# Designing a minibinder against a DUF5655 domain protein

A glutamate sits in a loop of the target right beside a valine, presenting a binder with charge and hydrocarbon side by side. The target is a DUF5655 domain-containing protein from Myxococcia, possibly represented here by just one domain.

Target sequence: MESEIGRYFEGRLLETQQLLRAIYDMALGQGKDTCAWIDGRELVFGRGEPRGGRGFLRVIPGEVAAVLAFPMGHRIMDPKKKAKGPAGSQTSLSITHASQLDAYLRRMVESAYAHDG

Starting binder: SATPNDIDILRDVARAAFRILRRHGQLGDLRERVVDIVERMSRQAFPDPLSRERARALVREVEAE

The two are predicted to dock like this:
Amino acid sequence: MESEIGRYFEGRLLETQQLLRAIYDMALGQGKDTCAWIDGRELVFGRGEPRGGRGFLRVIPGEVAAVLAFPMGHRIMDPKKKAKGPAGSQTSLSITHASQLDAYLRRMVESAYAHDG
Amino acid sequence: SATPNDIDILRDVARAAFRILRRHGQLGDLRERVVDIVERMSRQAFPDPLSRERARALVREVEAE
Repeated sequence: MESEIGRYFEGRLLETQQLLRAIYDMALGQGKDTCAWIDGRELVFGRGEPRGGRGFLRVIPGEVAAVLAFPMGHRIMDPKKKAKGPAGSQTSLSITHASQLDAYLRRMVESAYAHDG
Repeated sequence: SATPNDIDILRDVARAAFRILRRHGQLGDLRERVVDIVERMSRQAFPDPLSRERARALVREVEAE
């Protein structure tokens, strides 16, 4: 499991690795029941024994950015609507630097975790 | 077709790519390298990715900012 995730980070630019590491640590830090896995090209975070589920946060890594997708996007705390998507559907946003993992974004992820379960 | 949010995401990608490539001393065909990065991200992240012509237009818009 961890080697699969380690391979997922391998070969990317240092700044992108730092960004992905920060996202990974933040998401796993939500609770002891948080698990991470790879689904296709997406790094998925979910609760419990997860490997078939949507998760509360999905990450699509790029060469210079990460797209954060929230499967229950319309239910999370996002009053400024920083993540967007069709009504009743997944919402997403991009971040390009670890400094963008601010209190607002952390609260979005915290809310997503709380609703998943 | 690409949604407004997809386009906003790809603009962020283009901005980051210009910043990073310039810092790493990328002297050749910088714009086309950014187009490559945007196009790849589009294919990776979206079910209806941008054509290369659309990606190039987006990158030119970002460059003009």

The binder has 65 residues and meets the target with two helices. All structures and effects on binding are a prediction model's plausible guesses, and none has been measured. Each variant makes substitutions in the template, the best binder so far, and is compared with it.

## Variant 1: Ile9Tyr, Ala16Val, Met41Ala

On helix 1, Ile9 rests against the target's Val67, Leu93 and Ser94, and Ala16 against Val64 and Thr96. Met41, on helix 2, covers the target's Ile60, Pro61, Gly62 and Val67. Introducing these substitutions greatly decreases predicted affinity. No reliable pose emerges, though crowding two hydrophobic contacts while hollowing out another is a plausible cause. The template stays.

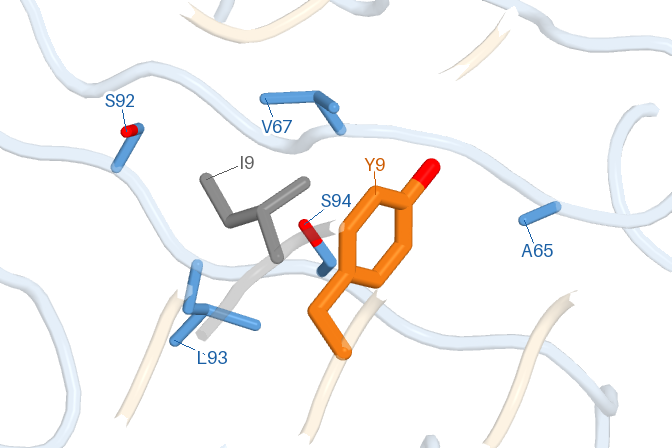
Ile9Tyr near the target's Val67, Leu93 and Ser94, with the old side chain gray, the new one orange and target residues blue. Here and below, any dashes link polar atoms that lie close in one sampled model; the description keeps to bonds found in a majority of the models.

## Variant 2: Asn5Ser, Arg40Ser, Ala45Val

Asn5 hydrogen-bonds to the target's Lys84 and Ser92, Arg40 forms a salt bridge with Glu63, and Ala45 touches Ile60. Predicted binding deteriorates sharply. The model cannot place this binder with confidence either; the serines may be too short to keep the polar contacts.

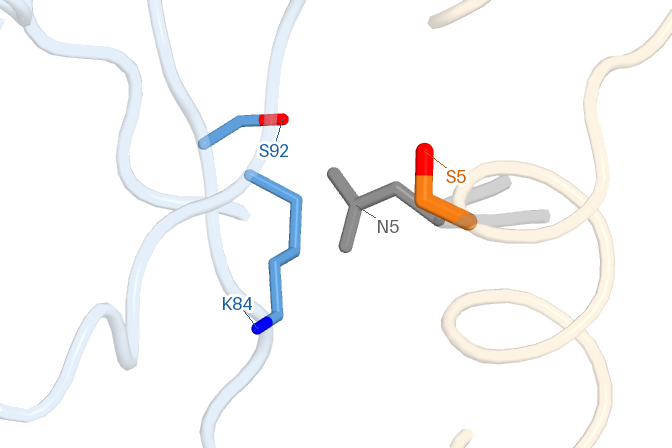
Asn5Ser with the target's Lys84 and Ser92.

## Variant 3: Asn5His, Gln44Asp

Asn5 again starts at the target's Lys84 and Ser92, while Gln44 touches Arg41 and Ile60 and bonds to the Pro61 backbone. Our model estimates no real change in binding. His5 keeps the bonds to Ser92, and Asp44 trades Ile60 and Pro61 for a salt bridge with Arg41. Gains and losses may cancel, and the starting design remains the template.

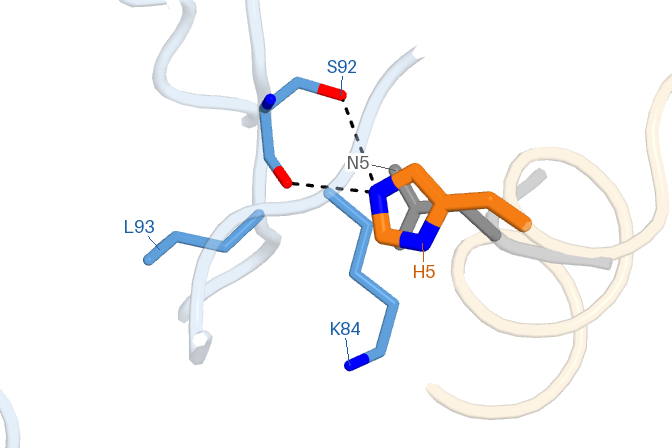
Asn5His with the target's Lys84, Ser92 and Leu93.

## Variant 4: Asn5Gln, Ile9Arg, Ile37Val

Asn5 and Ile9 meet the target's Ser92–Ser94 strand, and Ile37 lies against Glu63. Introducing the three substitutions strongly lowers computed affinity. The pose shifts: Arg9 reaches the target's Lys82 backbone, Gln5 loses Ser92, and the binder's Ala16 and Ala17 leave Val64. A long, charged side chain probably suits the hydrophobic patch at position 9 poorly.

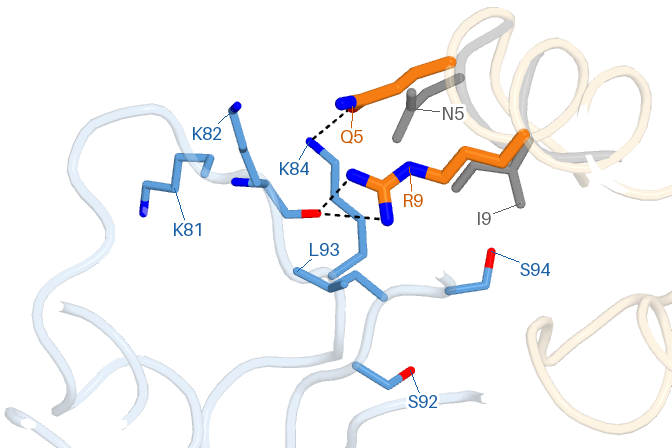
Ile9Arg and Asn5Gln near the target's Lys82, Lys84 and Ser92–Ser94, with the old binder laid onto the new pose.

## Variant 5: Asn5His, Ala17Gly, Ser51Pro

Asn5 bonds to the target's Lys84 and Ser92, Ala17 presses on Val64, and Ser51 lies in a loop without lasting target contact. Predicted binding improves, and this becomes the template. His5 holds Lys84 and the Ser92 backbone, while Gly17 only grazes Val64. The binder's Arg19 gains the target's Thr96 backbone, Ile20 gains Glu15, and Ile37 gains Val64, although Ile9 loses Val67. Removing a methyl group may let the helix settle differently, and proline may stiffen the loop, but neither effect is isolated.

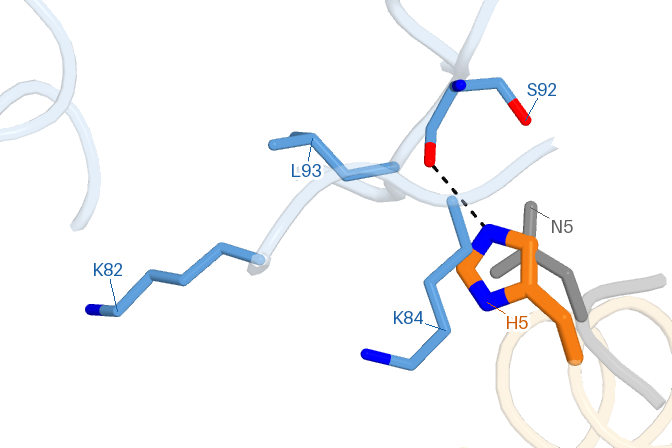
Asn5His with the target's Lys82, Lys84, Ser92 and Leu93.

## Variant 6: Leu21Tyr, Gln44Asp

Leu21 has no consistent partner, and Gln44 now only brushes the target's Arg41 and Ile60–Gly62. Our model estimates a boost in binding, so both substitutions enter the template. Tyr21 lies against the target's Leu13 and Glu63 and hydrogen-bonds to the latter, a natural use of a ring tipped with a hydroxyl. Asp44 pairs with Arg41, and the binder's Arg33 with Glu63. Asp44 brought no net gain in variant 3, so either the tyrosine or the altered template may explain the difference.

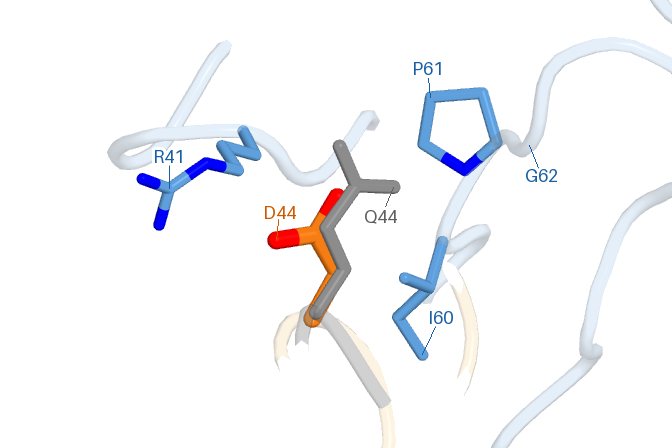
Gln44Asp with the target's Arg41, Ile60, Pro61 and Gly62.

## Variant 7: His5Tyr, Ile9Ser, Asp44Arg

His5 contacts the target's Lys84 and Ser92, Ile9 covers Leu93 and Ser94, and Asp44 pairs with Arg41. Introducing these substitutions decreases predicted affinity. Tyr5 finds no steady partner, Ser9 hardly reaches the strand, and Arg44 puts positive charge beside Arg41. Any of these could contribute, and none is kept.

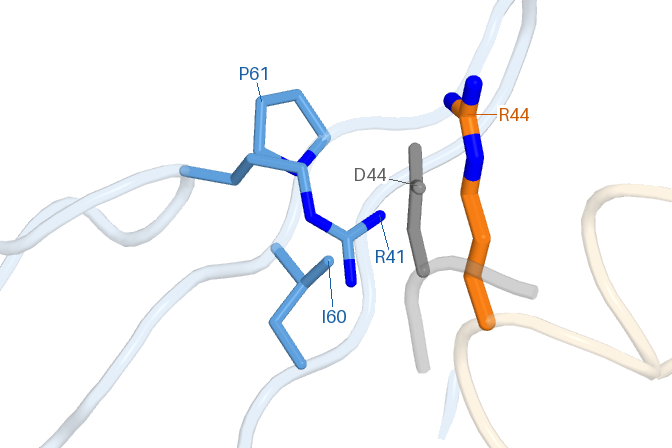
Asp44Arg with the target's Arg41, Ile60 and Pro61.

## Variant 8: Val13Pro, Gly17Ser, Arg33His

Val13 and Gly17 skim the target's Val64, Val13 also skims Ala65, and Arg33 pairs with Glu63. Modelled binding deteriorates. Pro13 gains the target's Ala65 and Ser94, but His33 loses the salt bridge, and the bonds from the binder's His5 to Ser92 and Asp12 to Ser94 disappear. Proline lacks a backbone hydrogen-bond donor and may distort helix 1.

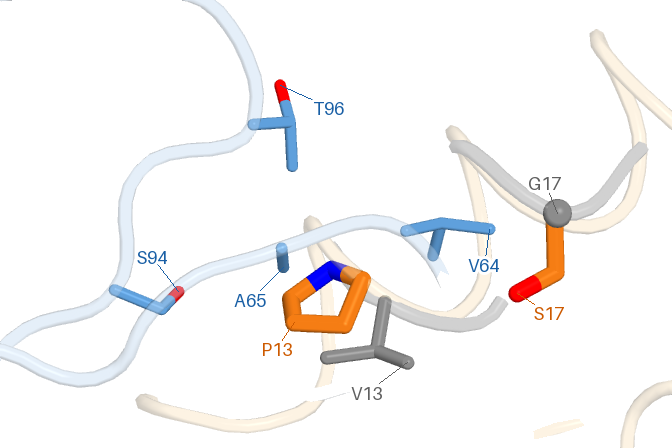
Val13Pro and Gly17Ser with the target's Val64, Ala65, Ser94 and Thr96.

## Variant 9: Ile9Leu, Tyr21Met

Ile9 covers the target's Leu93 and Ser94, while Tyr21 contacts Leu13 and Glu63. Our model estimates diminished binding. Leu9 adds Val67, but Met21 keeps only Leu13, having no hydroxyl to offer Glu63. The binder's Asp12 and Arg19 also lose their polar contacts, and the extra hydrophobic packing apparently fails to compensate.

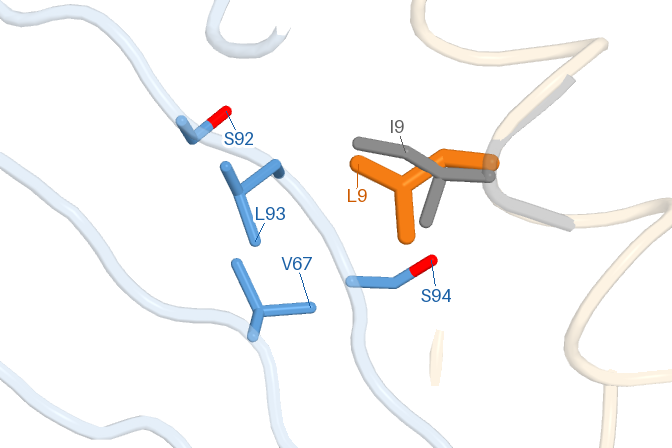
Ile9Leu with the target's Val67, Ser92, Leu93 and Ser94.

## Variant 10: Arg33Lys, Met41Trp, Asp44Met

On helix 2, Arg33 pairs with the target's Glu63, Met41 rests on Ile60 and Val67, and Asp44 pairs with Arg41. Introducing these substitutions greatly reduces computed affinity. Lys33 preserves its salt bridge, Trp41 spreads across to the target's Ser94, and Met44 trades Arg41 for Ile60–Gly62. Helix 1 loses bonds to the target's Ser92 and Ser94, suggesting that the bulky indole displaces it.

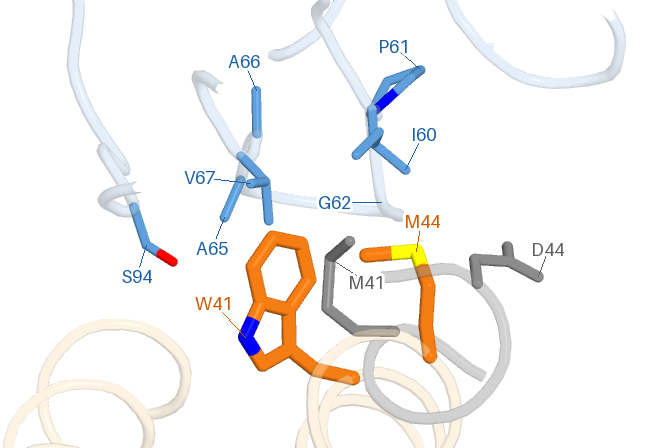
Met41Trp and Asp44Met with the target's Ile60–Gly62, Ala65–Val67 and Ser94.

## Variant 11: His5Glu, Arg23Asn

His5 lies against the target's Lys84 and bonds to the Ser92 backbone; Arg23 has no stable contact in this template. Predicted binding weakens. Glu5 still touches Lys84 but forms no salt bridge and loses the backbone bond, perhaps because a carboxylate cannot donate a hydrogen bond. Asn23 has no partner either, which makes position 5 the likelier cause.

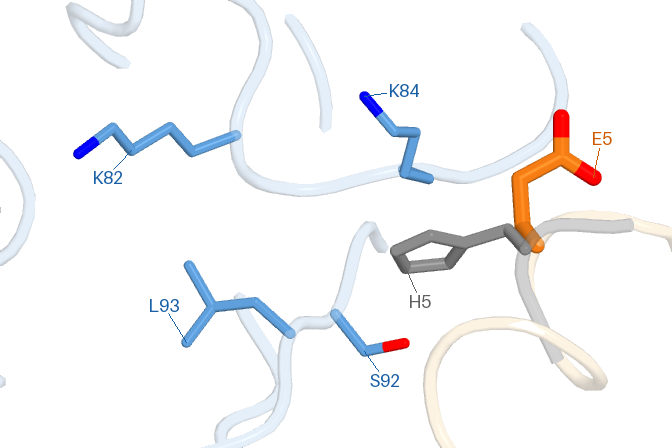
His5Glu with the target's Lys82, Lys84, Ser92 and Leu93.

## Variant 12: Gly17Met, Arg40Asn

Gly17 sits just within reach of the target's Val64, and Arg40 forms a salt bridge with Glu63. Our model estimates a severe loss of binding and finds no dependable pose. Methionine may be too large for the gap, and asparagine removes a complementary charge. Variant 2 also replaced Arg40 and fared similarly, again alongside other changes.

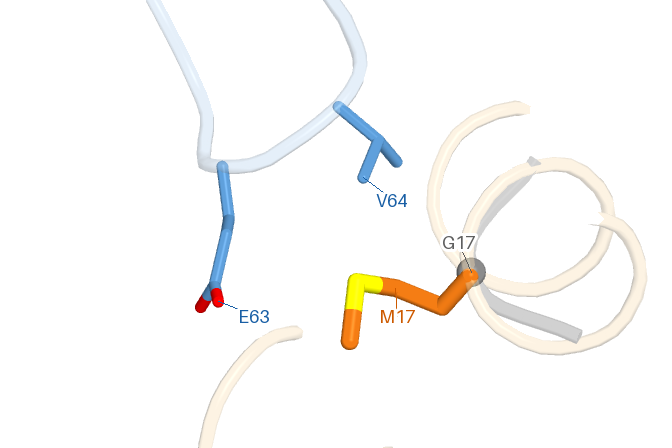
Gly17Met with the target's Glu63 and Val64.

## Variant 13: Ile9Val, Arg19Met

Ile9 touches the target's Leu93 and Ser94, while Arg19 pairs with Glu15 and bonds to the Thr96 backbone. Introducing this pair lowers predicted affinity. The shorter Val9 loses Leu93, Met19 engages nothing steadily, and the binder's Asp12 releases Ser94. Both reduced packing and lost polar bonds probably matter.

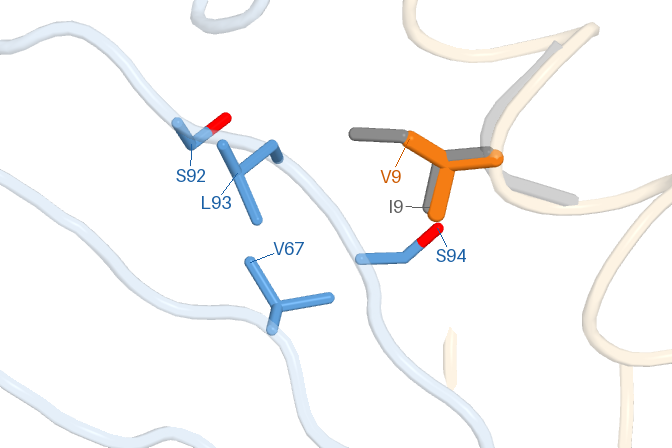
Ile9Val with the target's Val67, Ser92, Leu93 and Ser94.

## Variant 14: Arg19Phe, Ile20Ala

Arg19 links the target's Glu15 and Thr96, and Ile20 lies against Glu15 and Val64. Computed binding deteriorates. Phe19 finds no lasting contact, and Ala20 scarcely reaches Leu13 and Val64. The ring cannot replace arginine's polar bonds, and alanine likely leaves Val64 less well covered.

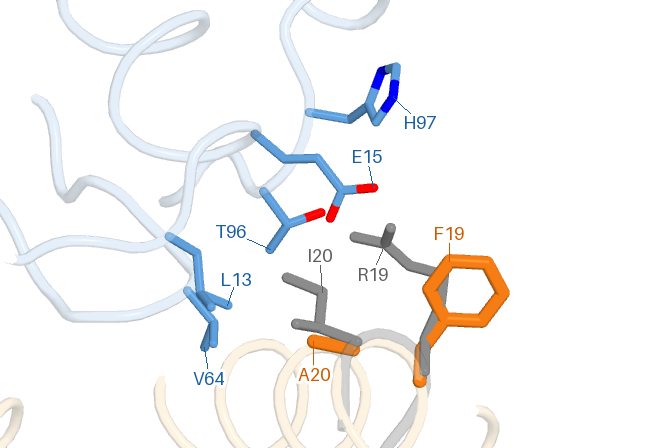
Ile20Ala and Arg19Phe with the target's Leu13, Glu15, Val64, Thr96 and His97.

## Variant 15: Asp12Ser, Ala16Val

Asp12 hydrogen-bonds to the target's Ser94, and Ala16 fits against Val64 and Thr96. Our model estimates weaker binding. Ser12 loses the bond, while Val16 keeps alanine's partners. Further along, the binder's Arg19 loses both Glu15 and Thr96, and Ile20 loses Glu15, so the branched valine may be propping the helix away.

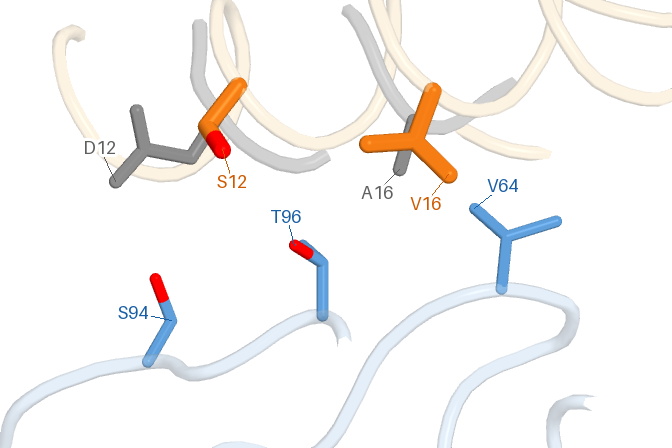
Ala16Val and Asp12Ser with the target's Val64, Ser94 and Thr96.

## Variant 16: Ile9Thr, Asp44Arg

Ile9 rests on the target's Leu93 and Ser94, and Asp44 pairs with Arg41. Introducing these substitutions sharply decreases predicted affinity. Thr9 makes only glancing contact with Ser94. Arg44 reaches Ile60 and the Pro61 backbone but again lies near the target's Arg41. As in variant 7, repulsion and a smaller, polar residue at position 9 arrive together, so their effects cannot be separated.

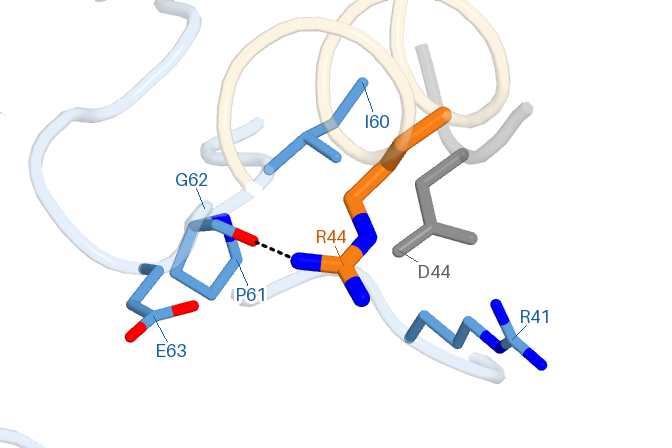
Asp44Arg with the target's Arg41 and Ile60–Glu63.

## Variant 17: His5Trp, Ala45Trp

His5 contacts the target's Lys84 and Ser92, while Ala45 lightly touches Ile60 and Val67. Modelled binding deteriorates greatly. Trp5 keeps Lys84 without the Ser92 backbone bond. Trp45 presses on Ile60, Val67 and Ser92, but the binder's Met41 loses Ile60. The large rings may be disturbing an existing fit.

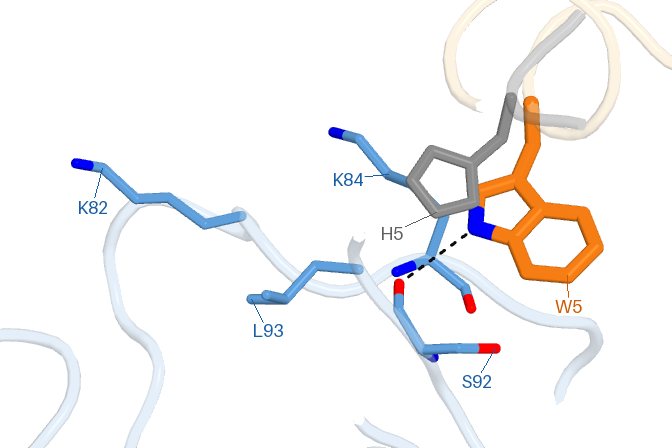
His5Trp with the target's Lys82, Lys84, Ser92 and Leu93.

## Variant 18: His5Tyr, Ser42Gln, Asp44Ile

His5 meets the target's Lys84 and Ser92, Ser42 has no regular partner, and Asp44 pairs with Arg41. Our model estimates greatly diminished binding. Tyr5 lies along the target's Lys84–Pro86 loop, Ile44 touches Arg41 and Ile60, and Gln42 stays unengaged. Packing thus replaces both a backbone hydrogen bond and a salt bridge, apparently a poor exchange. The template is still variant 6.

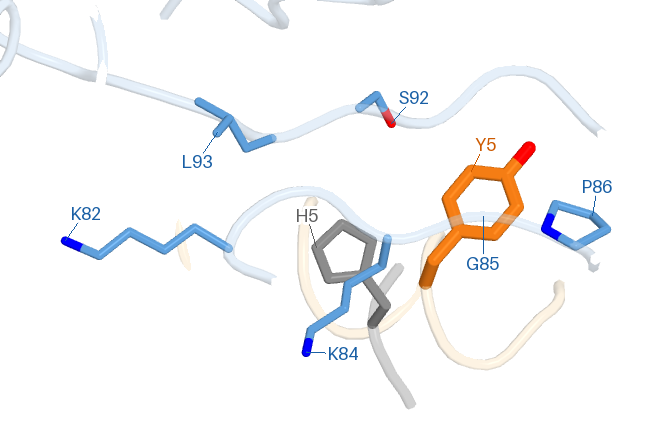
His5Tyr with the target's Lys82, Lys84–Pro86, Ser92 and Leu93.

## Variant 19: His24Arg, Asp29Gly

Neither His24, on helix 1, nor Asp29, in the following loop, contacts the target consistently. Introducing these substitutions increases predicted affinity, and both are kept. Arg24 forms a salt bridge with the target's Glu15, while the binder's Arg19 gives up that partner and Arg33 releases Glu63. Position 24 may be the better place from which to reach Glu15. Gly29 remains without contacts, although it could ease the turn between the helices.

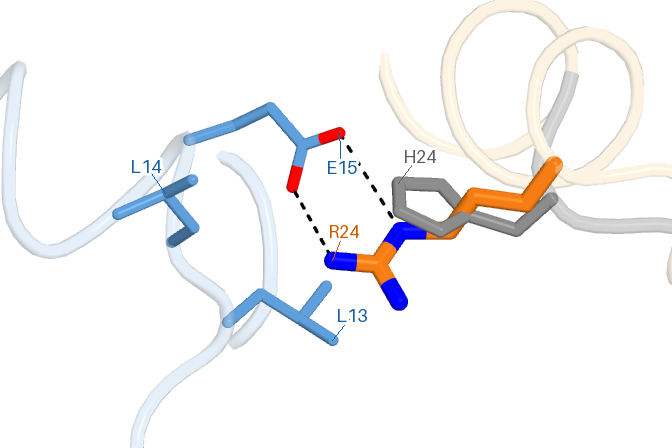
His24Arg with the target's Leu13, Leu14 and Glu15.

## The resulting design

Variant 19 is the best overall, with a confidently modelled interface and far better predicted binding than the start. It carries Asn5His, Ala17Gly, Leu21Tyr, His24Arg, Asp29Gly, Gln44Asp and Ser51Pro.

Final binder: SATPHDIDILRDVARAGFRIYRRRGQLGGLRERVVDIVERMSRDAFPDPLPRERARALVREVEAE

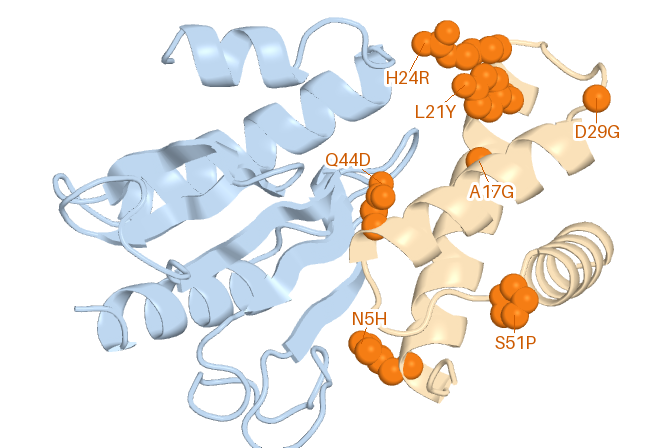
The whole final complex, with the target pale blue, the binder pale orange and side chains that differ from the start as orange spheres.

## What this target wants

The predictions favor a hydrophobic center built from modestly sized side chains. The binder's Ile9 covers the target's Leu93, while Ala16, Ile20 and Ile37 surround Val64, with glycine leaving room at position 17. Met41 and Ala45 cover the target's Val67, and Met41 also reaches Ile60.

Around that center, they favor well-matched polar partners: His5 for the target's Ser92 backbone, Asp12 for Ser94, Arg19 for the Thr96 backbone and Tyr21 for Glu63. Opposite charges complete the rim, with the binder's Arg24 facing Glu15 and Asp44 facing Arg41. Keeping Arg40 is prudent, although its salt bridge is not among the final contacts.

The predictions disfavor small or polar residues at position 9, proline at 13, positive charge at 44, and bulky residues at 5, 17 and 45 or tryptophan at 41. Because substitutions always came in groups, these preferences are inferences, and the recurring one is that added packing seldom repays the loss of a well-placed polar bond.